The target is a bacterial cysteine methyltransferase: MSSKSPIRSSAAGKGRLRKKGGDAFAERVLKIVKKIPRGKVLTYGQVATLAGLPRAARVVGGILFKLGPESRLPWQRVINAQGKISTYRVGSGARQRALLEEEGHRFDRSGAVDLKAVRWWPAPKVLKELGIERDLAAVIRLRLDW

The starting binder is an antibody Fv: VH: QVQLQQSGPGLVKPSGTLSLTCAVSGASISGNVYLSWVRQSPGRGLEWIGGILDGVLTKYSPSLKSRVTMSVDQPKNQFSLHLTSVTAADTAVYYCARIPKNGDYWGQGTLVTVSS VL: DIQLTQSPSSLSVSVGDRVTITCRASQAISIFLAWYQQKPGKAPKLLLYAADNLGSGVPSRFSGSGSGTDFTLTISSLQPEDFATYYCQHFYLKIFFGGGTKVEIK

Modelled complex:
């Protein structure tokens, strides 16, 4: 799977508040990924959800693919909805697995981590730093599969 | 097995106070749960009254907020509804609900009639 | 406040029919739309959450779609136990219900 779509199309947020200067979704994605703790993960869909576009998992993948090999963002901590590494398709799968194993993650026979055990939910302070309103955080927690 | 058991009077005089209690067994009312009251009448369908997230964040329906109070009794694992200054328009079946992650549990419903 | 408008208000249908019910929100609500089924004398039962996710134990003949303002509940082949009233609901700590759609036997 690859994202060939222009990433810059989103002015669609009905939150009524738009960030100055353009690619607000991509900035939120990178800010969220930066804060994922060692030993924890998020799925692409979960990053998209926290960034305000719950159905934009493929766009998140595209944003992370554009990170250069020298990026210090913890891109390895983003995995697919099955708890598996999807970067084998782009040649980074073995590296991602090695990084996650170094962080203490264990993969089962199918190549999956136990998402229930290792998925991250940000503390209230971190949610505030990410600009995620309390009511949105509650809705995500209660009505989305976290 | 989670059960929500409602109790309280089914007949309330006009201008009085409607008071209902929801007793929860099989699960805690504390933690990451939303506790809510909803009512239903033939003229208005399902109508949300209010809710409490995590025992601390309370929201009420704008149309009822001047008359409604919800409370939580954590030792008894119960939560309650109080609606003051009732009229015939408040006659309805009242439901409590416990909404944990990705699901919900509802009480059996209580018909409350407001009549002299 | 959010208004949810369901269409139609009632349906008269036969077992085996494909049933489609719509819900329109007065402003964009992303995917935070749920569907409930209610039978007479019973509390509502959650069918779908987040627009298109099936609740626990809900048969696969139920499906949902939509985001933003326009949402659809579909029953691919109506069964006898599906005659009920269906409600859409938006949850953003405050709760908003649609007016309901009664699905009854023809």
């Amino acid at each position: 799977m690859s994202s060939k779509s222009p990433i810059r199309s989103s002015a669609a947020g009905k939150g009524r508040l738009r960030k100055k200067g353009g690619d607000a979704f991509a900035e939120r994605v990178l800010k969220i990924v930066k804060k994922i703790p060692r030993g924890k993960v998020l799925t692409y869909g979960q990053v998209a959800t926290l960034a305000g576009l719950p159905r934009a998992a493929r766009v998140v993948g595209g944003i992370l693919f554009k990170l250069g090999p020298e990026s210090r963002l913890p891109w390895q901590r983003v995995i697919n909805a099955q708890g598996k590494i999807s970067t084998y398709r782009v040649g980074s799968g073995a590296r991602q697995r090695a990084l996650l194993e170094e962080e203490g993650h264990r993969f089962d026979r199918s190549g999956a981590v136990d998402l229930k055990a290792v998925r991250w939910w940000p503390a209230p302070k971190v949610l505030k730093e990410l600009g995620i309103e309390r009511d949105l955080a509650a809705v995500i927690r209660l009505r989305l599969d976290w | 097995q989670v059960q929500l058991q409602q109790s309280g009077p089914g007949l309330v005089k006009p201008s009085g106070t409607l008071s209902l209690t929801c007793a929860v067994s099989g699960a805690s009312i504390s933690g990451n749960v939303y506790l809510s009251w909803v009512r239903q009448s033939p003229g208005r369908g399902l109508e949300w009254i209010g809710g409490i997230l995590d025992g601390v964040l309370t929201k009420y329906s704008p149309s009822l907020k001047s008359r409604v109070t919800m409370s939580v009794d954590q030792p008894k694992n119960q939560f309650s509804l109080h609606l003051t200054s009732v009229t015939a328009a408040d006659t309805a079946v009242y439901y409590c609900a416990r909404i944990p992650k990705n699901g919900d549990y509802w009480g059996q419903g209580t018909l409350v009639t407001v009549s002299s | 406040d959010i208004q949810l408008t369901q269409s139609p208000s009632s349906l008269s249908v036969s077992v085996g029919d494909r049933v489609t019910i719509t819900c329109r929100a007065s402003q964009a609500i992303s995917i935070f739309l749920a569907w409930y089924q209610q039978k007479p004398g019973k509390a509502p039962k959650l069918l779908l959450y987040a627009a298109d996710n099936l609740g626990s134990g809900v048969p696969s003949r139920f499906s949902g779609s939509g985001s933003g303002t326009d949402f659809t509940l579909t029953i691919s082949s109506l069964q006898p136990e599906d005659f009920a009233t269906y409600y859409c609901q938006h949850f953003y700590l405050k709760i908003f219900f649609g007016g309901g759609t009664k699905v009854e036997i023809k």

The site is a helical stretch of the target from Arg134 to Leu144, with loop residues Pro54, Arg55, Asp145 and Trp146. Numbering runs sequentially along each chain; binder residues are called heavy or light, and all others are the target's. Every structure and binding outcome here is computed, not measured. Each candidate is built on the current lead and compared with it.

Is any binding penalty predicted from heavy p.Tyr34Leu + light p.Leu93Val? Heavy Tyr34 in CDR-H1 grazes Leu142, and light Leu93 in CDR-L3 rests against Asp135 and Ala138.

Yes, a penalty, so the starting design remains the lead. Heavy Leu34 still grazes Leu142, and heavy Asn32 gains contacts with Arg141 and Leu142, but light Val93 loses Ala138. Valine may be too short, though either swap could be responsible.

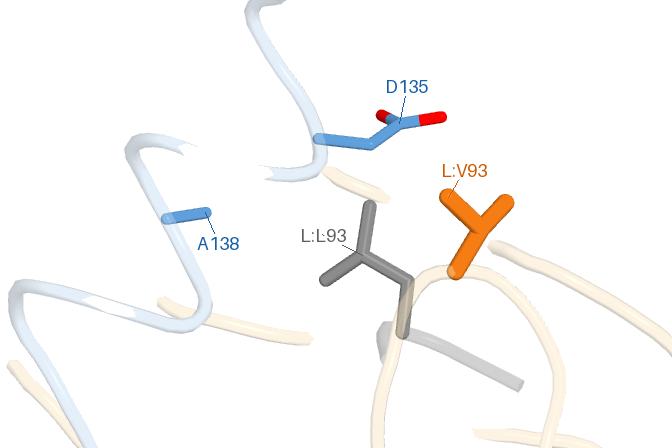
Light p.Leu93Val beside Asp135 and Ala138, with the old side chain gray, the new one orange and target residues blue. Throughout, dashed lines are the polar contacts of just the one model drawn; the discussion ignores those that don't recur across predictions.

If we make heavy p.Lys101Glu + light p.Ser30Glu, do we lose predicted affinity? Heavy Lys101 in CDR-H3 hydrogen-bonds to the Trp146 backbone and lies near the similarly charged Arg119. Light Ser30 in CDR-L1 brushes Pro54.

Yes, it falls sharply, and both swaps are dropped. No reliable binding mode emerges. Glutamate might seem to suit Arg119, but it cannot donate lysine's side-chain hydrogen bond and may be repelled by Asp145.

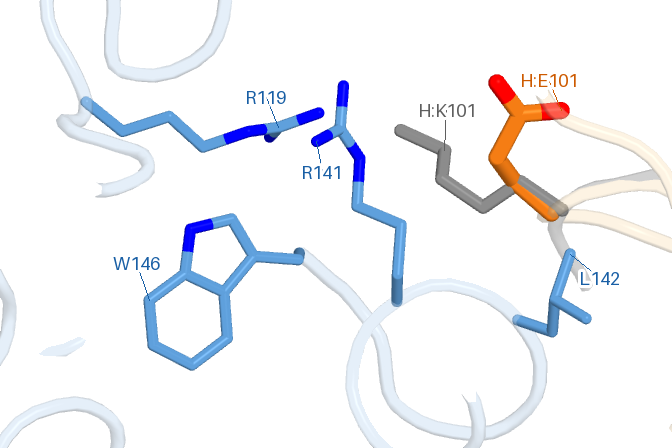
Heavy p.Lys101Glu overlaid on the lead's pose, near Arg119 and Trp146.

How does light p.Ser30Gly + p.Ala50Arg affect modelled binding strength? Light Ser30 skims Pro54, while light Ala50 in CDR-L2 just reaches Arg55, Arg143 and Leu144.

It decreases greatly, and the lead stands. The complex cannot be placed with confidence. A bulky positive side chain beside two target arginines is a plausible cause, although glycine could also loosen CDR-L1.

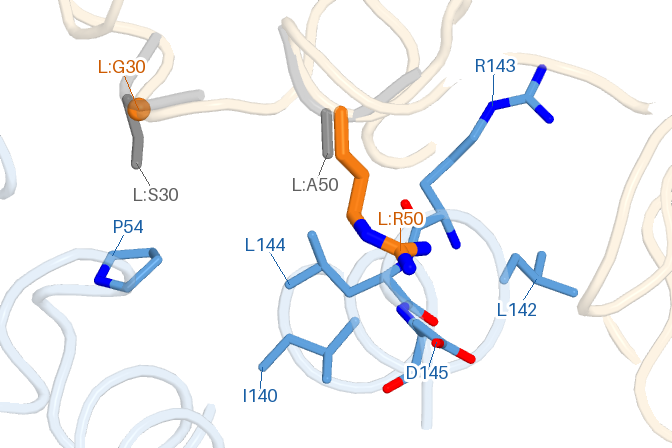
Light p.Ser30Gly + p.Ala50Arg overlaid on the lead's pose, near Pro54, Arg143 and Leu144.

Does light p.Ile31Trp + p.Phe32Ile carry a predicted binding penalty? In CDR-L1, light Ile31 lies against Pro54 and Arg55, and light Phe32 covers Leu136, Val139 and Leu144.

Yes, a large one, and neither swap is kept. With no dependable pose, we can only suspect that tryptophan crowds the target loop or that isoleucine covers the hydrophobic patch poorly.

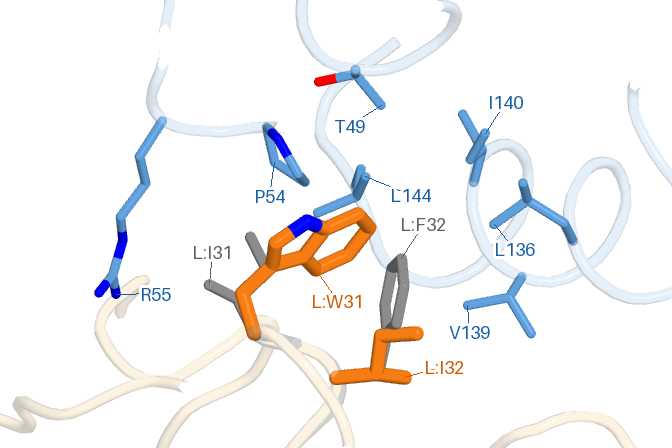
Light p.Ile31Trp + p.Phe32Ile overlaid on the lead's pose, near Pro54, Arg55, Leu136, Val139 and Leu144.

With heavy p.Lys59Tyr + p.Asn102Val, do we expect to lose affinity? Heavy Lys59 in CDR-H2 forms a salt bridge with Asp135. Heavy Asn102 in CDR-H3 hydrogen-bonds to Asp145 and, backbone to backbone, to Leu142.

Yes, a steep fall is predicted, so the lead is unchanged. Heavy Tyr59 only grazes Asp135, heavy Val102 only grazes Asp145, and heavy Leu57 loses its contact with Arg134. Removing polar partners from both ends of the helix probably explains the loss.

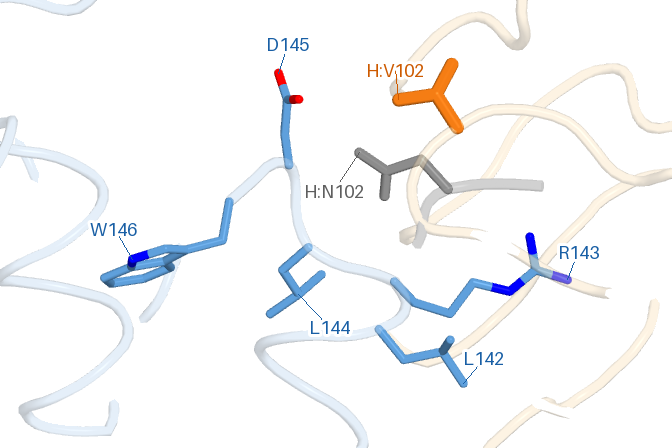
Heavy p.Asn102Val beside Leu142 and Asp145.

What is the impact of heavy p.Ile99Ala + light p.Phe32Leu on computed binding strength? Heavy Ile99 in CDR-H3 lightly touches Leu142 and Arg143, and light Phe32 sits on Leu136, Val139 and Leu144.

It drops markedly, and the candidate is set aside. The model finds no convincing pose. Both swaps shrink hydrophobic side chains, perhaps leaving gaps along the helix.

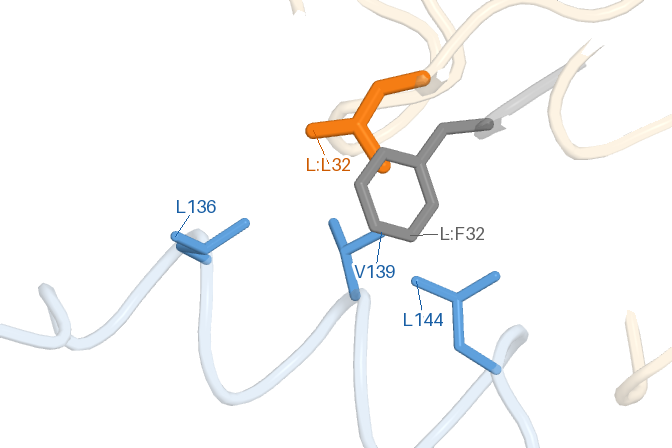
Light p.Phe32Leu beside Leu136, Val139 and Leu144.

Any predicted binding penalty from light p.Ile31Phe alone? Light Ile31 nestles against Pro54 and Arg55.

Yes, a severe one, so isoleucine stays. One swap is enough to leave the pose uncertain. Together with the tryptophan candidate, this suggests that an aromatic ring fits poorly against this target loop.

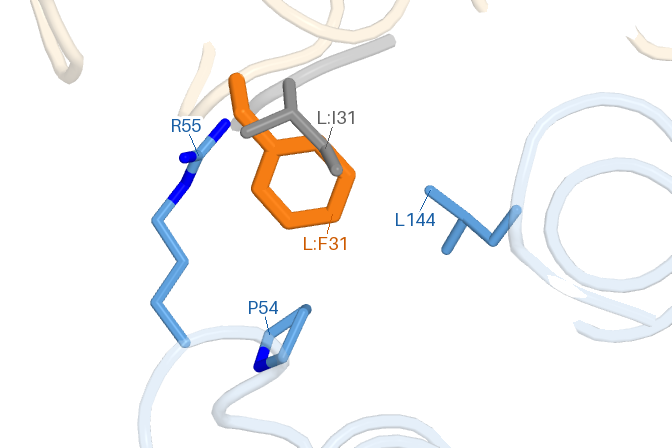
Light p.Ile31Phe beside Pro54, Arg55 and Leu144.

If we make heavy p.Leu53Tyr + p.Pro100Lys, does modelled affinity suffer? Heavy Leu53 in CDR-H2 only just reaches Ala138 and Leu142, and heavy Pro100 in CDR-H3 brushes Leu142.

No, it improves, and this candidate becomes the lead. Heavy Tyr53 packs against Ala138 and Leu142, while heavy Lys100 still only brushes Leu142. Heavy Tyr34 settles onto Leu142, and heavy Asn32 contacts Arg141 and hydrogen-bonds to its backbone, though heavy Lys101 loses its bond to Trp146. Fuller coverage of the helix likely helps, but the two swaps cannot be credited separately.

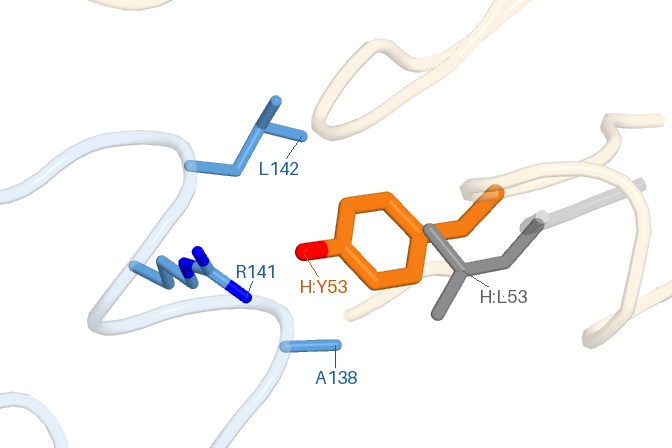
Heavy p.Leu53Tyr beside Ala138, Arg141 and Leu142.

How does predicted binding strength respond to light p.Phe32Tyr + p.Asp52Trp? Light Phe32 covers Leu136, Val139 and Leu144, and light Asp52 in CDR-L2 forms a salt bridge with Arg55.

It is about the same, so the lead is retained. Light Tyr32 keeps Leu136 and Val139 but loses Leu144, light Trp52 packs against Arg55, and light Tyr92 gains a hydrogen bond to Glu133. These new contacts may offset the missing salt bridge.

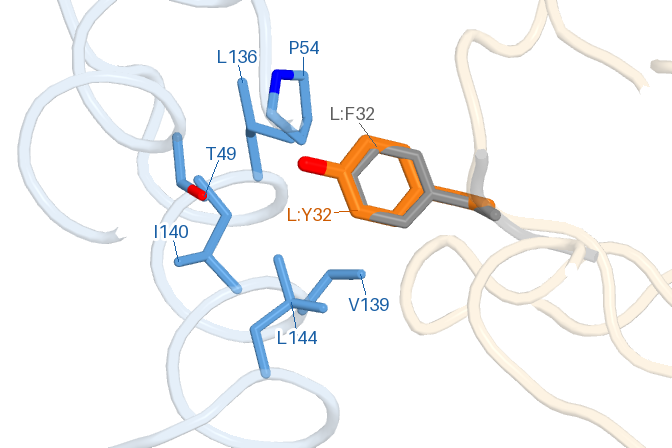
Light p.Phe32Tyr beside Leu136, Val139 and Leu144.

Should we expect a binding penalty from heavy p.Tyr34Phe + light p.Leu93Tyr? Heavy Tyr34 now leans on Leu142, and light Leu93 on Asp135, Ala138 and Val139.

Yes, a large one is predicted, and both swaps are discarded. Heavy Phe34 keeps Leu142, but of those three partners light Tyr93 keeps only Asp135. Light Phe91 loses Arg143 while light Phe32 gains Ile140. Poorer packing at light position 93 may contribute, as may the missing heavy-chain hydroxyl.

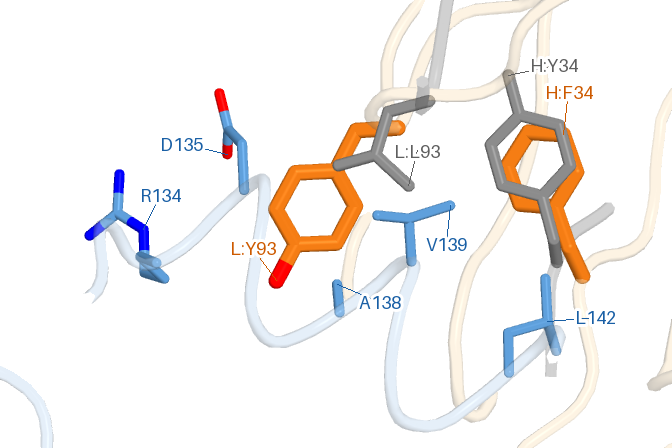
Heavy p.Tyr34Phe + light p.Leu93Tyr beside Asp135, Ala138, Val139 and Leu142.

If we make light p.Tyr92Arg, do we lose computed affinity? Light Tyr92 in CDR-L3 lies across Asp135, Leu136 and Val139.

No, we gain it, and this is the new lead. Light Arg92 still packs against Asp135 and Leu136 and adds a salt bridge to Glu133, while light Phe32 picks up Ile140. The gain comes although heavy Lys59 loses its Asp135 bridge, light Phe91 loses Arg143, and light positions 92 and 93 lose Val139. A long, positive side chain appears to suit this acidic end of the helix.

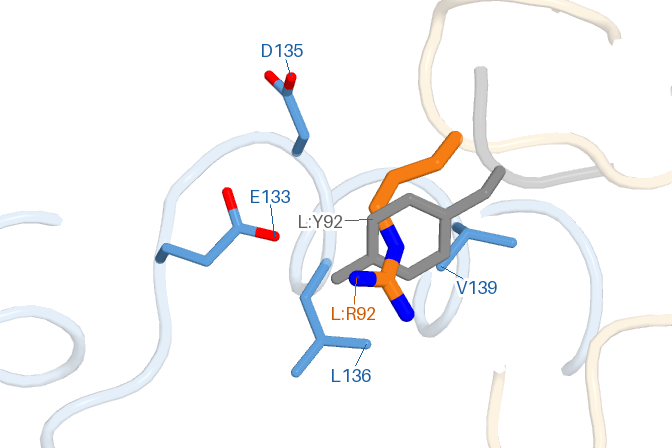
Light p.Tyr92Arg beside Glu133, Asp135, Leu136 and Val139.

What does heavy p.Lys101Gly + light p.Tyr49Val do to modelled binding strength? Heavy Lys101 now hydrogen-bonds through its backbone to Leu142 and Arg143, and packs against Arg143 and Asp145. Light Tyr49, in the framework, also rests on Arg143.

It increases, and both swaps are carried forward. Heavy Gly101 keeps both backbone bonds, light Val49 still contacts Arg143, and light Arg92 shifts its salt bridge from Glu133 to Asp135. Smaller neighbors may give Arg143 room to settle, though neither swap is tested alone.

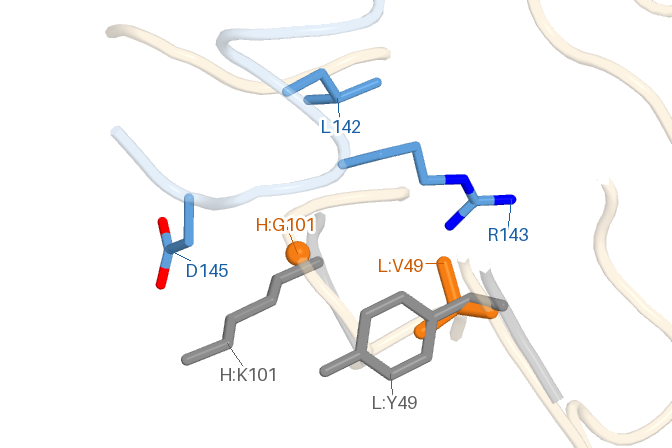
Heavy p.Lys101Gly + light p.Tyr49Val beside Leu142, Arg143 and Asp145.

Any modelled binding penalty from light p.Phe32Tyr by itself? In the current lead, light Phe32 touches Val139, Ile140, Arg143 and Leu144.

None to speak of, and no bonus either, so phenylalanine stays. Light Tyr32 holds Val139 and Ile140 but gives up the other two. The ring seems to be what matters, as both candidates without one fared badly, albeit with second swaps.

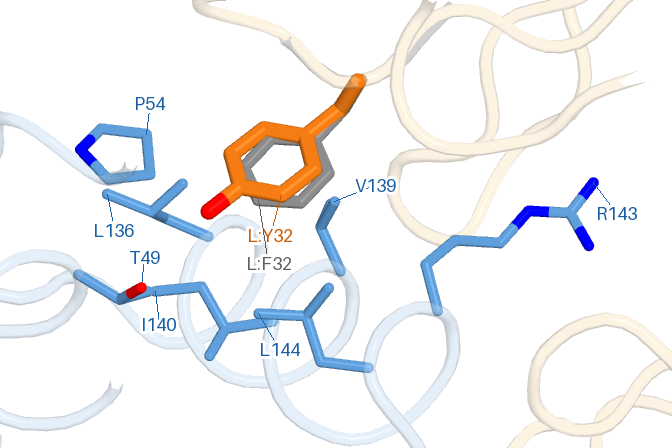
Light p.Phe32Tyr beside Val139, Ile140, Arg143 and Leu144.

Do we lose predicted affinity with light p.Leu93Phe? Light Leu93 presses against Asp135 and Ala138.

No, it is roughly kept, and the lead is unchanged. Light Phe93 retains both contacts and reaches Arg134, which heavy Leu57 loses, perhaps an even trade. Since a ring fits here, size alone is unlikely to explain the result with tyrosine.

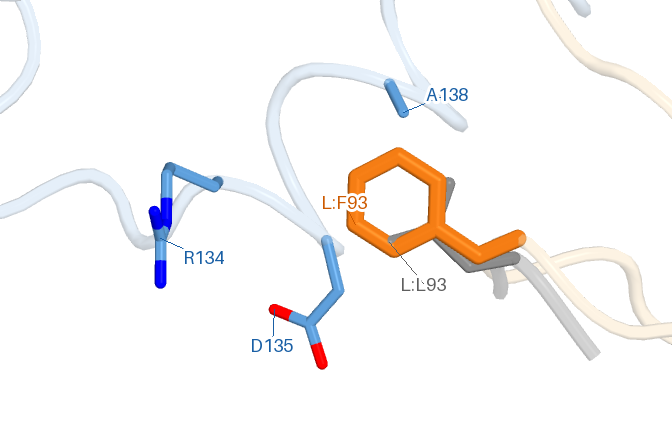
Light p.Leu93Phe beside Arg134, Asp135 and Ala138.

The best design overall carries heavy p.Leu53Tyr + p.Pro100Lys + p.Lys101Gly and light p.Tyr49Val + p.Tyr92Arg. It has a confidently modelled interface and is predicted to bind far better than the starting design: VH: QVQLQQSGPGLVKPSGTLSLTCAVSGASISGNVYLSWVRQSPGRGLEWIGGIYDGVLTKYSPSLKSRVTMSVDQPKNQFSLHLTSVTAADTAVYYCARIKGNGDYWGQGTLVTVSS VL: DIQLTQSPSSLSVSVGDRVTITCRASQAISIFLAWYQQKPGKAPKLLLVAADNLGSGVPSRFSGSGSGTDFTLTISSLQPEDFATYYCQHFRLKIFFGGGTKVEIK

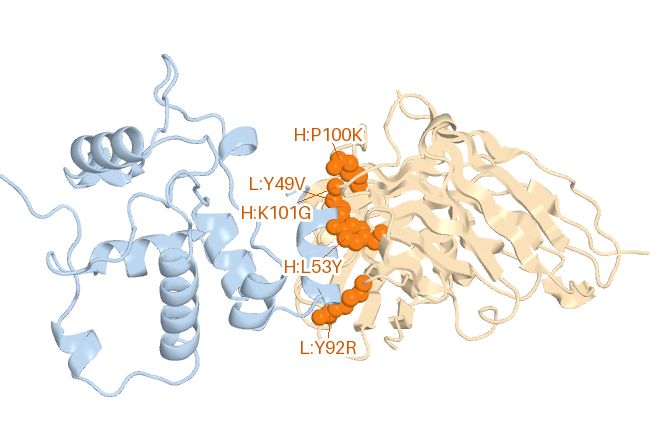
The whole final complex, with the target pale blue, the binder pale orange and the changed side chains as orange spheres.

For this target, the predictions favor hydrophobic cover along the helix, with charged partners at its ends. Heavy Tyr34, Tyr53 and Ile99 and light Phe91 surround Leu142. Light position 32 suits an aromatic ring over Val139 and Ile140, and light position 93 takes leucine or phenylalanine against Ala138. At the ends, light Arg92 pairs with Asp135 and heavy Lys100 with Asp145.

Arg143 is best served in these models by small neighbors, heavy Gly101 and light Val49, along with a salt bridge from heavy Asp104 and a hydrogen bond from light Gln89. On the target loop, compact light Ile31 fits Pro54 and Arg55, while light Asp52 supplies a salt bridge to Arg55 that appears replaceable.

The clearest thing to avoid is an aromatic ring at light position 31. On the weaker evidence of paired swaps, the predictions also disfavor aliphatic residues at light 32, arginine at light 50, glutamate at heavy 101, replacing heavy Tyr34, light Ser30 or heavy Ile99, and removing the polar contacts of heavy Lys59 and Asn102 together.